# Antibody Fv design against a Chryseobacterium DUF5655 protein

The target was a DUF5655 domain-containing protein from Chryseobacterium, possibly a single domain of it. Its binding site combined an exposed stretch of backbone, a neighbouring hydrophobic patch and the face of a helix near the C-terminus.

Target sequence: METITQHQKQFQYAEAYISDMLMLKNIFLETQHLKKADHSFGLPFLLAKNDREVIAFASLIVNEKEKISFKIYDKNSMTEAEKRNFSSRAERYCRNNQTPNFQDPEQLKSSISSMISWLNTE

Starting Fv: VH: EVQLVQSGAEVKKPGSSVKVSCKASGGTFRDSLISWVRQAPGQGLEWMGGIIIIYGTANYAQKFQGRVTITADESTSTAYMELSSLRSEDTAVYYCARENMRVVKIDNGSWGQGTLVTVSS VL: NFMLTQPHSVSESPGKTVTISCTRSSGKFYPFFLYWYQQRPGSAPTTVIYRGKFRPSGVPDRFSGSIDSSSNSASLTISGLKTEDEADYYCQSLDSSLKYTVFGGGTKLTVL

Predicted starting complex, target first:
């Protein structure tokens, strides 16, 4: 059991909006060392903020087994305990959602393709 | 599911102003892009402007810049459109429409029932 | 800004397939910002396609959307036409800055 009482911050969690996507693209490209977003960018659904700055996000993906999962991308500002807490939040978000992007891998693939097409313009 | 209910029909004289309200219920108003779209008799849909609630800043079609003001009140979940210096050609049904700005949600694009504004001398 | 051009009218018989085009005058269609609306006489519009090709709950799967990059056009395809599909149809796109919206001129679908 982990016991961490010092240096653990309370981040603000927020849902991802369409207006956040260009900023999240930049976080992704920088952390993944890429020039264009690929399908691992996914479809973002949850942000972690510190003092109004987005420092990490969770994004829906279709994994190698053709199942819906999520990935977390962070700017390397989270401890392992903070990452686990954010991951737990993201998992709960996914379990509580019944919309097709969370339940139908083919719809999610299409949503991701539409997102990538937009983000890689110019 | 978000429902949009608009204020009632109005009859106005040229040169006056009209302010139409659009009250949202259900869902999360804060997540909304609220657009105002009008339709003159026998004509198509014409976008006037919109407001992204979380951003708080409205944008307007060039045709209406200077005559239209779009605002929102989060405490009442209500958006407003005010059109000034009315002319007879402003006679139309005015709609509000909502799009969910959250990336992962399936958004059905709710529309209000429309508000008839008649401008006559 | 850009314009969205639709044919003024189209007609087709029940059971057949119709395609309604929407051509963007400049710049690229972004599927994520492409919508189609149905408006029956006397009613407010309703969404039949959002984000390029997805259907809201309650919209039959005979409605489909697509984009052709080579002609910079979007299409709404309605198969198995029914008389209740008779309506005006509008395409809509939001610009990439998220500030400006454009509607097509509308297409009157007659089901004969």
């Amino acid at each position: 059991m982990e016991t961490i009482t010092q240096h653990q911050k309370q981040f603000q969690y927020a849902e991802a909006y369409i207006s956040d996507m260009l900023m999240l693209k930049n976080i992704f490209l920088e952390t993944q060392h890429l020039k264009k977003a690929d399908h691992s960018f996914g479809l973002p659904f949850l942000l972690a903020k510190n003092d109004r700055e987005v420092i990490a996000f969770a994004s829906l993906i279709v994994n190698e087994k053709e199942k819906i999962s999520f990935k977390i991308y962070d700017k390397n500002s989270m401890t392992e305990a903070e990452k686990r807490n954010f991951s737990s939040r993201a998992e709960r978000y996914c379990r509580n959602n019944q919309t097709p992007n969370f339940q139908d891998p083919e719809q999610l693939k299409s949503s991701i393709s539409s997102m990538i097409s937009w983000l890689n313009t110019e | 599911e978000v429902q949009l209910v608009q204020s009632g029909a109005e009859v106005k004289k040229p040169g006056s102003s009209v302010k139409v309200s659009c009250k949202a219920s259900g869902g999360t108003f804060r997540d909304s892009l609220i657009s105002w779209v009008r339709q003159a008799p026998g004509q198509g849909l014409e976008w006037m402007g919109g407001i992204i609630i979380i951003y708080g800043t409205a944008n307007y079609a060039q045709k209406f810049q200077g005559r239209v003001t779009i605002t929102a009140d989060e405490s009442t979940s209500t958006a407003y459109m005010e059109l000034s210096s009315l002319r007879s050609e402003d006679t139309a049904v005015y709609y509000c429409a909502r799009e969910n700005m959250r990336v992962v949600k399936i958004d059905n694009g709710s529309w209000g029932q429309g508000t008839l504004v008649t401008v006559s001398s | 800004n850009f314009m969205l051009t639709q044919p003024h009218s189209v007609s087709e018989s029940p059971g057949k397939t119709v395609t309604i085009s929407c051509t963007r005058s400049s710049g690229k269609f972004y599927p994520f910002f492409l919508y189609w609306y149905q408006q029956r006489p006397g009613s407010a519009p309703t969404t039949v396609i959002y984000r390029g090709k997805f259907r809201p709950s309650g919209v039959p799967d005979r409605f489909s959307g697509s984009i052709d990059s080579s002609s910079n056009s979007a299409s709404l395809t309605i198969s198995g036409l029914k008389t209740e599909d008779e309506a005006d149809y509008y395409c809509q796109s939001l610009d990439s800055s998220l500030k400006y919206t454009v509607f097509g001129g509308g297409t009157k679908l007659t089901v004969l």

Binder residues are marked HC (heavy chain) or LC (light chain), and unmarked residues belong to the target. Numbering is sequential along each chain. All structures and outcomes came from computational prediction, and none was measured in an experiment.

In the starting model, CDR-H3 formed backbone hydrogen bonds with Ala16 and Ile18 and covered the patch of Leu43, Phe45 and Phe102. The other HC loops met Tyr17, while the LC lay along the helical face from Gln107 to Thr121.

## 1. HC p.Ile106Leu

HC Ile106, in CDR-H3, rested against Pro100. The replacement was predicted to improve binding, and this mutant became the current lead. Leucine kept that contact and also reached Gln107, perhaps because its branch point lies farther from the backbone.

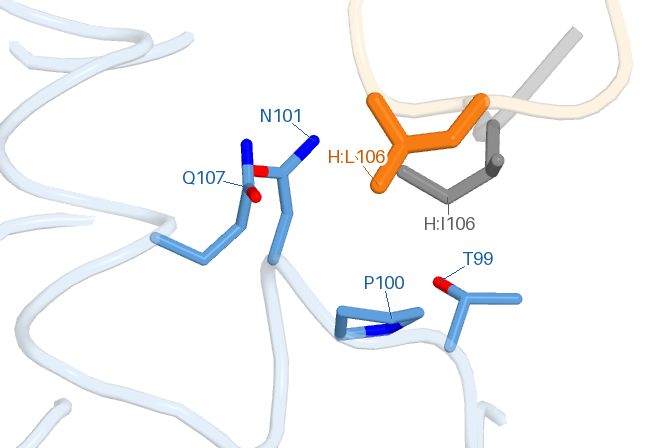
HC p.Ile106Leu, with the old side chain in gray, the new one in orange, and target Thr99, Pro100, Asn101 and Gln107 in blue. Dashes in these pictures mark polar contacts in a single prediction; the description keeps to bonds found in a majority of the models.

## 2. HC p.Arg30Met

HC Arg30, in CDR-H1, had no lasting contact with the target. Computed binding went down, and the current lead was kept. Methionine only grazed Tyr17, while LC Phe54 lost its packing against Ser110. These small shifts offered no clear explanation.

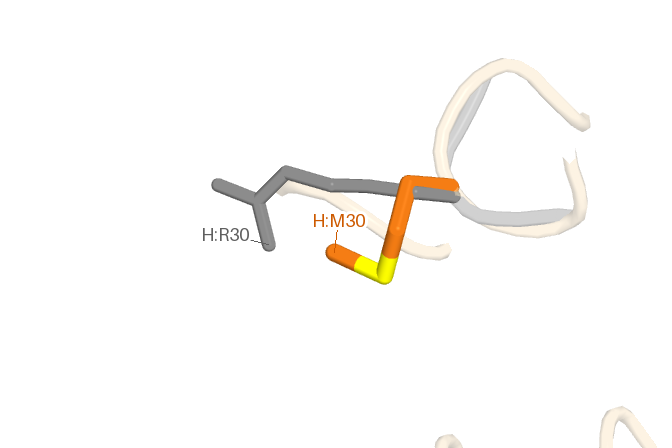
HC p.Arg30Met, with no target residue near enough to show.

## 3. HC p.Ile54Met + HC p.Leu106Phe + LC p.Phe33Val

HC Ile54 lay against Tyr17, HC Leu106 against Pro100 and Gln107, and LC Phe33 against Ile18 and Trp118. The mutant was predicted to bind more weakly and was dropped. Methionine retained Tyr17, but phenylalanine shifted to Ser111 and valine hardly reached Ile18. Lost hydrophobic cover on Ile18 and Trp118 may have contributed, though no replacement was tested alone.

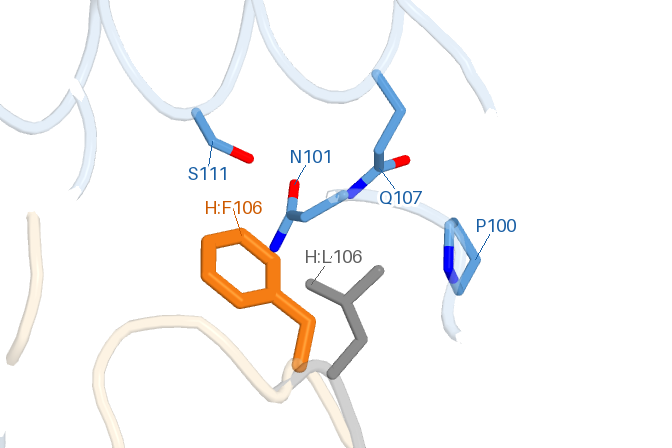
HC p.Leu106Phe beside target Pro100, Asn101, Gln107 and Ser111.

## 4. HC p.Val103Glu + HC p.Val104Leu + LC p.Phe33Tyr + LC p.Lys53Gln

HC Val103 paired with the Ala16 backbone amid Tyr17, Ile18, Met21, Leu43 and Met115, and HC Val104 covered the hydrophobic patch. LC Phe33 touched Ile18 and Trp118, and LC Lys53 hydrogen-bonded to Ser110. The set was predicted to impair binding severely and was discarded. The mutant could not be placed reliably on the target, leaving its contacts unknown. Burying glutamate among nonpolar side chains was one plausible cost.

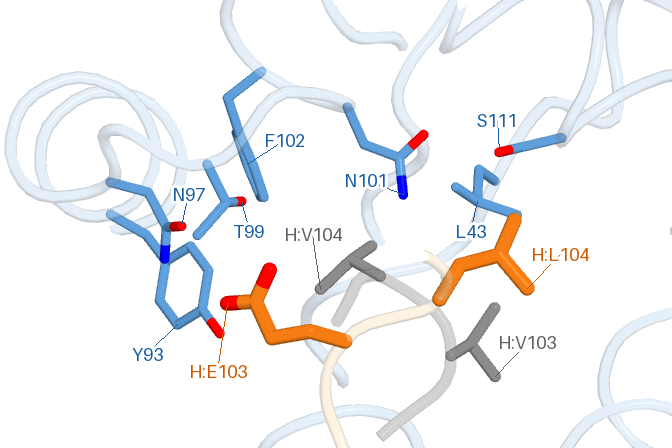
HC p.Val103Glu + HC p.Val104Leu overlaid on the current lead's pose, near target Leu43, Tyr93, Asn101 and Phe102.

## 5. HC p.Arg102Phe + HC p.Val103Ile + LC p.Phe54Tyr

HC Arg102 formed a salt bridge with Glu15, lay against Tyr17 and hydrogen-bonded to Tyr93. HC Val103 paired with Ala16, and LC Phe54 touched Gln107 and Ser110. Computed binding went down sharply, so the current lead stayed. Phenylalanine lost both polar links and isoleucine lost the backbone pairing. These losses probably outweighed a new hydrogen bond from the tyrosine to Gln107 and a substitute salt bridge from HC Lys105 to Glu15.

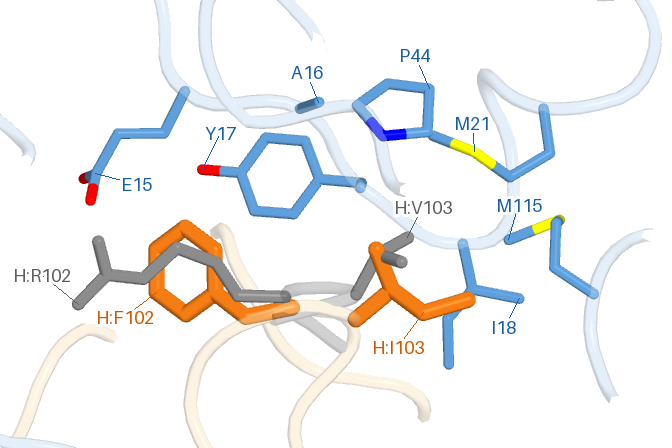
HC p.Arg102Phe + HC p.Val103Ile with target Glu15, Ala16, Tyr17, Ile18, Met21 and Met115.

## 6. HC p.Arg102Lys

HC Arg102 engaged Glu15, Tyr17 and Tyr93. Computed binding was essentially unchanged, and the replacement was not adopted. Lysine kept only the packing and salt bridge with Glu15, suggesting that positive charge mattered more here than arginine's additional contacts.

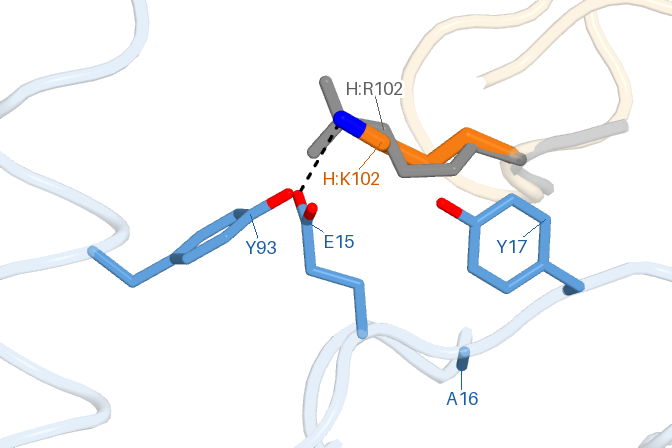
HC p.Arg102Lys beside target Glu15, Ala16, Tyr17 and Tyr93.

## 7. LC p.Arg51Lys

LC Arg51, in CDR-L2, only brushed Ile18 and Ser114. The mutant was predicted to bind far more weakly and was set aside. Lysine made no persistent contact, but so small a loss did not explain the result. Arginine's broad guanidinium group may have helped organize the surrounding loops.

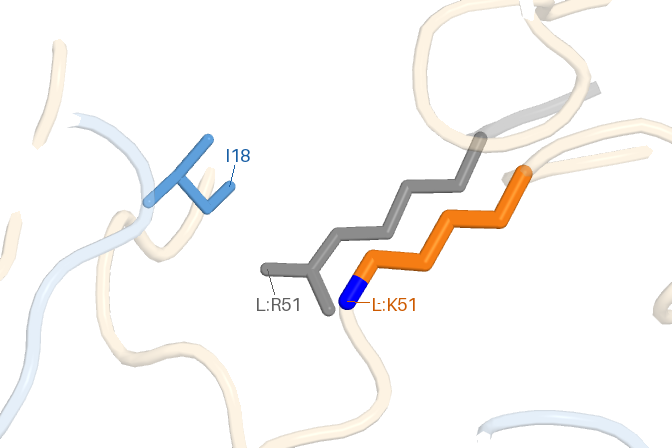
LC p.Arg51Lys near target Ile18.

## 8. HC p.Arg30Lys + HC p.Asp31Leu + HC p.Tyr55Phe + LC p.Lys53Asn

HC Arg30 had no regular partner. HC Asp31, close to the like-charged Glu15, hydrogen-bonded to Tyr17, as HC Tyr55 did to Ser19 and LC Lys53 to Ser110. Computed binding went down steeply, and nothing was carried forward. Leucine and phenylalanine still touched Tyr17 and Ser19 respectively, but those hydrogen bonds all disappeared. Their loss apparently outweighed any relief of charge repulsion.

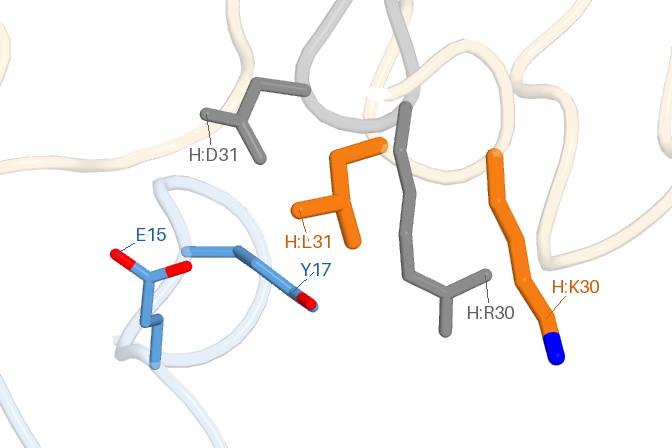
HC p.Arg30Lys + HC p.Asp31Leu near target Glu15 and Tyr17.

## 9. HC p.Val104Thr + LC p.Tyr30Phe + LC p.Phe32Ile

HC Val104 covered Leu43, Phe45 and Phe102, with a backbone hydrogen bond to Asn101. In CDR-L1, LC Tyr30 touched Trp118 and Thr121, and LC Phe32 touched Ile18 and Met115. This mutant was predicted to bind more tightly and became the current lead.

Threonine, similar in shape to valine, preserved its predecessor's contacts, as did phenylalanine. Isoleucine exchanged Ile18 for Trp118, and HC Val103 gained packing against Ala16, although LC Lys53 lost its Ser110 bond. A closer fit around Trp118 may have helped, but the contributions could not be separated.

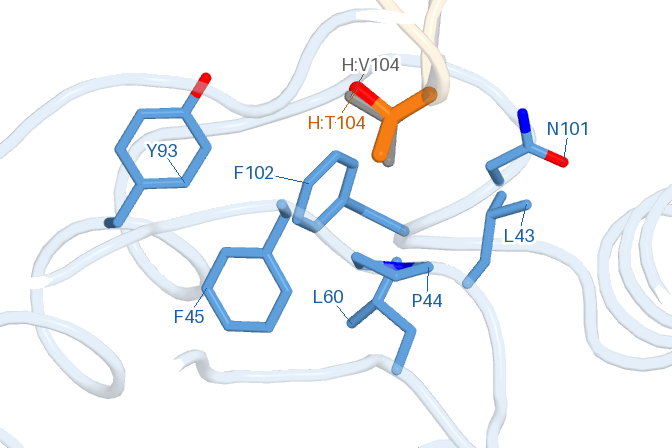
HC p.Val104Thr among target Leu43, Phe45, Tyr93, Asn101 and Phe102.

## 10. HC p.Ile54Val + HC p.Tyr55Arg + HC p.Gly56Asp + LC p.Pro31Asp

In CDR-H2, HC Ile54 touched Tyr17, HC Tyr55 hydrogen-bonded to Ser19, and HC Gly56 had no stable contact. LC Pro31 skimmed Ser114. Computed binding went up, and all four replacements entered the current lead. Valine retained Tyr17, arginine kept the Ser19 bond, and HC Asp56 found no target partner. LC Asp31 gained a hydrogen bond to Ser114, while LC Phe30 reached Ser117 and LC Ile32 moved from Met115 to Ser114. A better match to this serine-rich helix was a plausible reason.

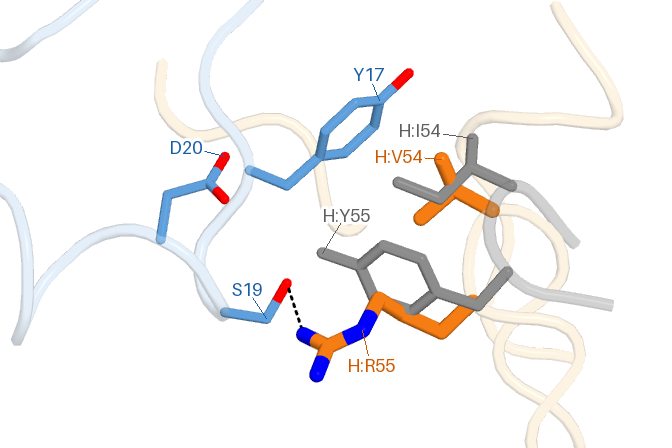
HC p.Ile54Val + HC p.Tyr55Arg beside target Tyr17, Ser19 and Asp20.

## 11. HC p.Asp31Thr + HC p.Thr104Trp + HC p.Leu106Tyr + LC p.Lys53His

HC Asp31 hydrogen-bonded to Tyr17, HC Thr104 sat on the hydrophobic patch, and HC Leu106 touched Asn101 and Gln107. LC Lys53 now bonded to Ser110 and Ser114. The combination was predicted to impair binding greatly and was rejected. Tryptophan added contacts with Glu15 and Tyr93, and tyrosine met Pro100 and Gln107. However, threonine and histidine lost their predecessors' hydrogen bonds, and HC Arg102 lost its bond to Tyr93. Added bulk seemed a poor substitute for these polar links.

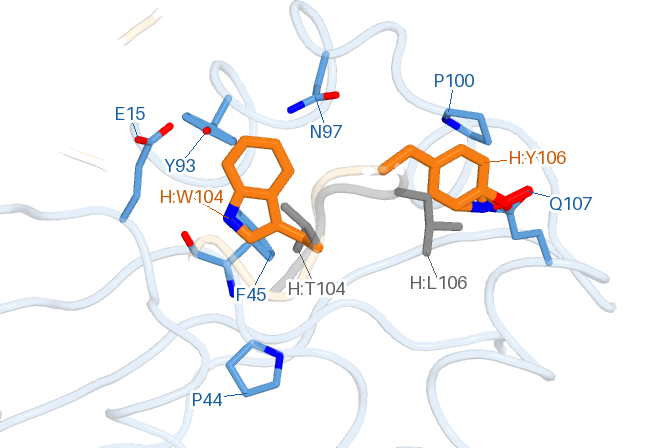
HC p.Thr104Trp + HC p.Leu106Tyr with target Glu15, Phe45, Tyr93, Pro100 and Gln107.

## 12. HC p.Thr28Ile

HC Thr28, in CDR-H1, did not consistently touch the target. Predicted binding stayed about level, and the current lead was retained. HC Arg55 gained packing against Ser19, but isoleucine itself engaged nothing, probably because it lay outside the interface.

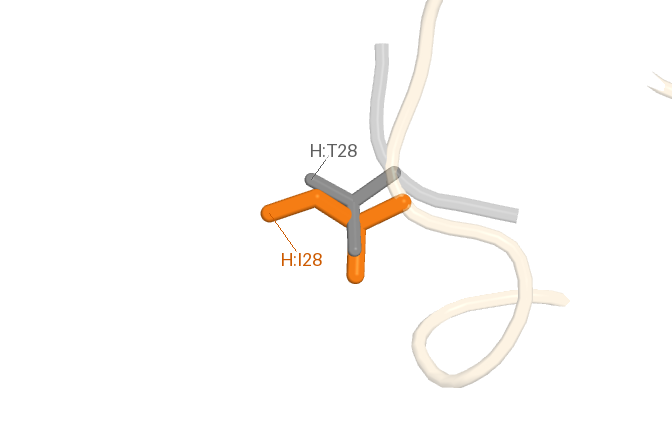
HC p.Thr28Ile, with no target residue within drawing range.

## 13. HC p.Ala58Thr + HC p.Glu99Ile + LC p.Phe54Tyr

Neither HC residue had a steady target partner, while LC Phe54 leaned on Gln107. Computed binding hardly moved, and the mutant was not kept. The new HC side chains remained unengaged, and tyrosine added hydrogen bonds to Gln107 and Ser110. These may merely have replaced bonds to water.

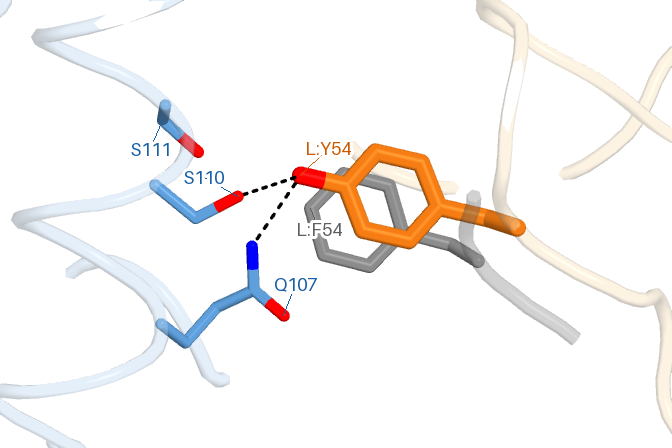
LC p.Phe54Tyr beside target Gln107, Ser110 and Ser111.

## 14. HC p.Arg30Lys + HC p.Val54Ile + LC p.Phe30Asp + LC p.Asp31Ala

HC Arg30 grazed Tyr17, and HC Val54 rested against it. LC Phe30 covered Ser117, Trp118 and Thr121, and LC Asp31 bonded to Ser114. The mutant was predicted to bind more weakly and was dropped. The replaced HC positions kept their contacts, but LC Asp30 retained only Trp118, and neither LC Ala31 nor LC Lys53 bonded to Ser114. Reduced contact with the helix was the likely cause.

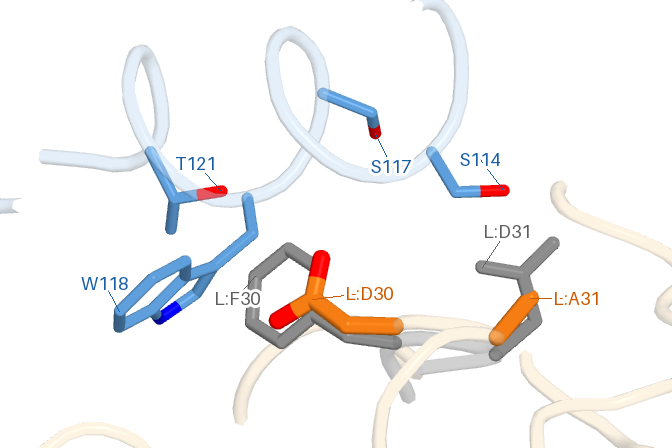
LC p.Phe30Asp + LC p.Asp31Ala along target Ser114, Ser117, Trp118 and Thr121.

## 15. HC p.Met101Tyr + LC p.Arg51Phe + LC p.Phe54Gly

HC Met101 packed against Ile18 and paired with its backbone, LC Arg51 brushed Ile18, and LC Phe54 touched Gln107. Computed binding went down by a wide margin, leaving the current lead in place. Tyrosine preserved the pairing and added Tyr17, whereas phenylalanine only skimmed Asn101 and Ser111, and glycine scarcely reached Gln107. Given mutant 7, removal of LC Arg51 was a reasonable suspect, though it was not isolated here.

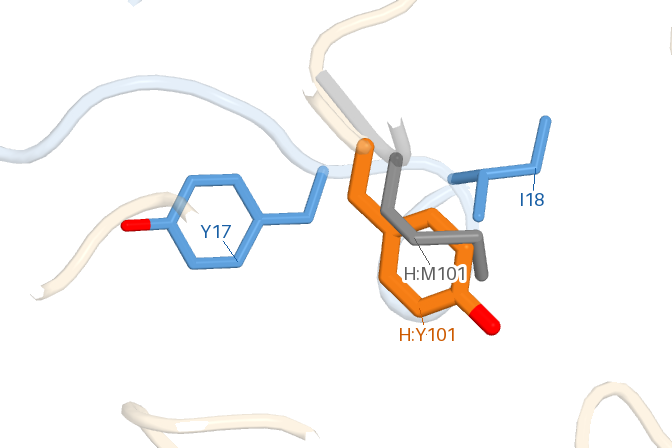
HC p.Met101Tyr beside target Tyr17 and Ile18.

## 16. HC p.Arg55Tyr + LC p.Phe30Met + LC p.Phe33Ala + LC p.Lys53His

HC Arg55 bonded to Ser19, and LC Lys53 to Ser110 and Ser114. Both LC phenylalanines touched Trp118, with LC Phe33 also meeting Ile18. The replacements were predicted to impair binding and were not retained. Tyrosine bonded to Asp20 instead, methionine kept only Trp118, alanine lost contact, and histidine merely grazed Ser114. LC Leu98 reached Trp118, but probably could not offset the lost aromatic packing and serine bonds.

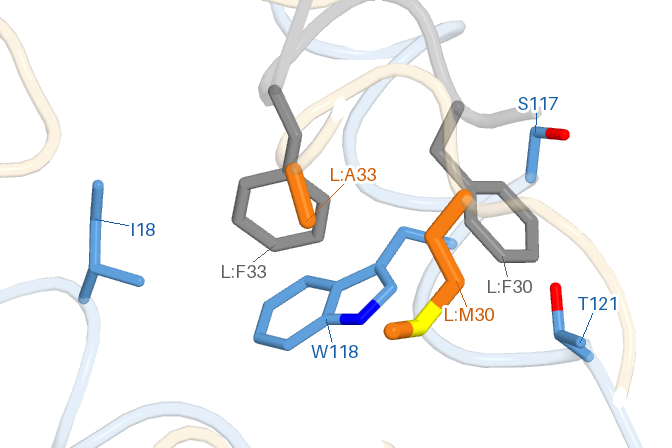
LC p.Phe30Met + LC p.Phe33Ala with target Ile18, Ser117, Trp118 and Thr121.

## 17. HC p.Arg55Leu + HC p.Thr104Lys + LC p.Asp31Ser

HC Arg55 bonded to Ser19, HC Thr104 covered the hydrophobic patch, and LC Asp31 bonded to Ser114. This mutant was predicted to bind much more weakly and was discarded. Serine preserved the Ser114 bond, but leucine lost the one to Ser19. Lysine left Leu43 and Phe45, forming a salt bridge with Glu15 and a hydrogen bond to Asn97, while HC Leu106 lost Asn101 and Gln107. The long, charged side chain may have pulled CDR-H3 out of position.

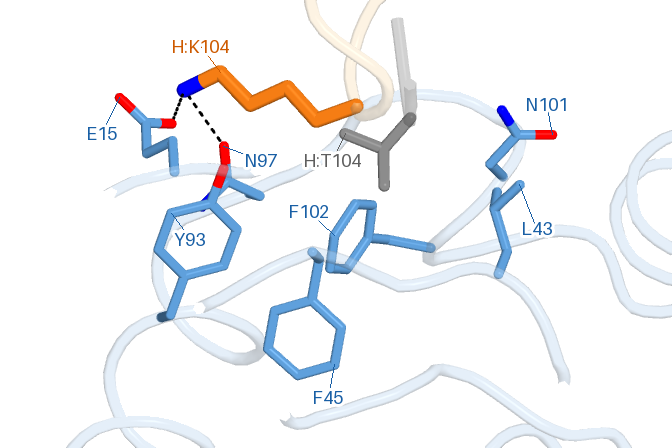
HC p.Thr104Lys among target Glu15, Leu43, Phe45, Tyr93, Asn97 and Phe102.

## Final design and what the predictions favored

Mutant 10 was the best design overall and was predicted to bind far more tightly than the starting Fv, with a confidently modelled interface. It combined the replacements of mutants 1, 9 and 10.

Final Fv: VH: EVQLVQSGAEVKKPGSSVKVSCKASGGTFRDSLISWVRQAPGQGLEWMGGIIIVRDTANYAQKFQGRVTITADESTSTAYMELSSLRSEDTAVYYCARENMRVTKLDNGSWGQGTLVTVSS VL: NFMLTQPHSVSESPGKTVTISCTRSSGKFFDIFLYWYQQRPGSAPTTVIYRGKFRPSGVPDRFSGSIDSSSNSASLTISGLKTEDEADYYCQSLDSSLKYTVFGGGTKLTVL

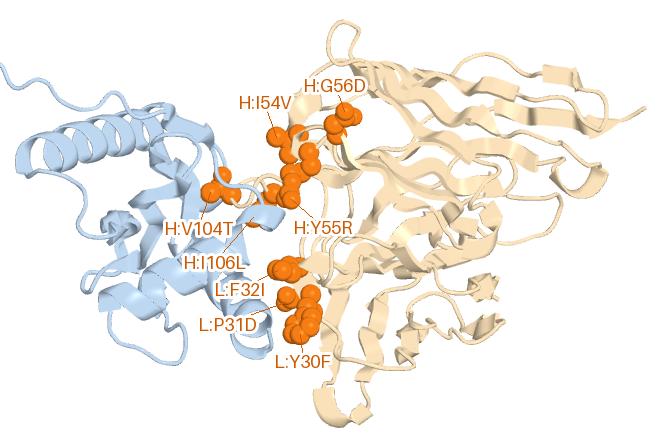
The final complex, with the target in pale blue, the binder in pale orange and side chains differing from the start as orange spheres.

At the centre, the predictions favored a CDR-H3 whose HC Met101 and HC Val103 paired with the backbone of Ile18 and Ala16. They favored arginine or lysine at HC 102 facing Glu15, valine at HC 103, a compact threonine or valine at HC 104 on the hydrophobic patch, and leucine at HC 106.

Around this core, they favored aromatic rings at LC 30 and LC 33 against Trp118, with a nonpolar LC 32 alongside. The preferred rim was polar, with hydrogen bonds from HC Asp31 to Tyr17, from HC 55 to Ser19, and from LC Asp31 and LC Lys53 to the helix serines. Most of these preferences were inferred from combined replacements.

The predictions disfavored sets that put charge or bulk at HC 103 or HC 104, shrank the CDR-L1 rings at LC 30 or LC 33, or stripped several rim hydrogen bonds. Single replacements also argued for keeping LC Arg51 and HC Arg30, despite how little either touched the target.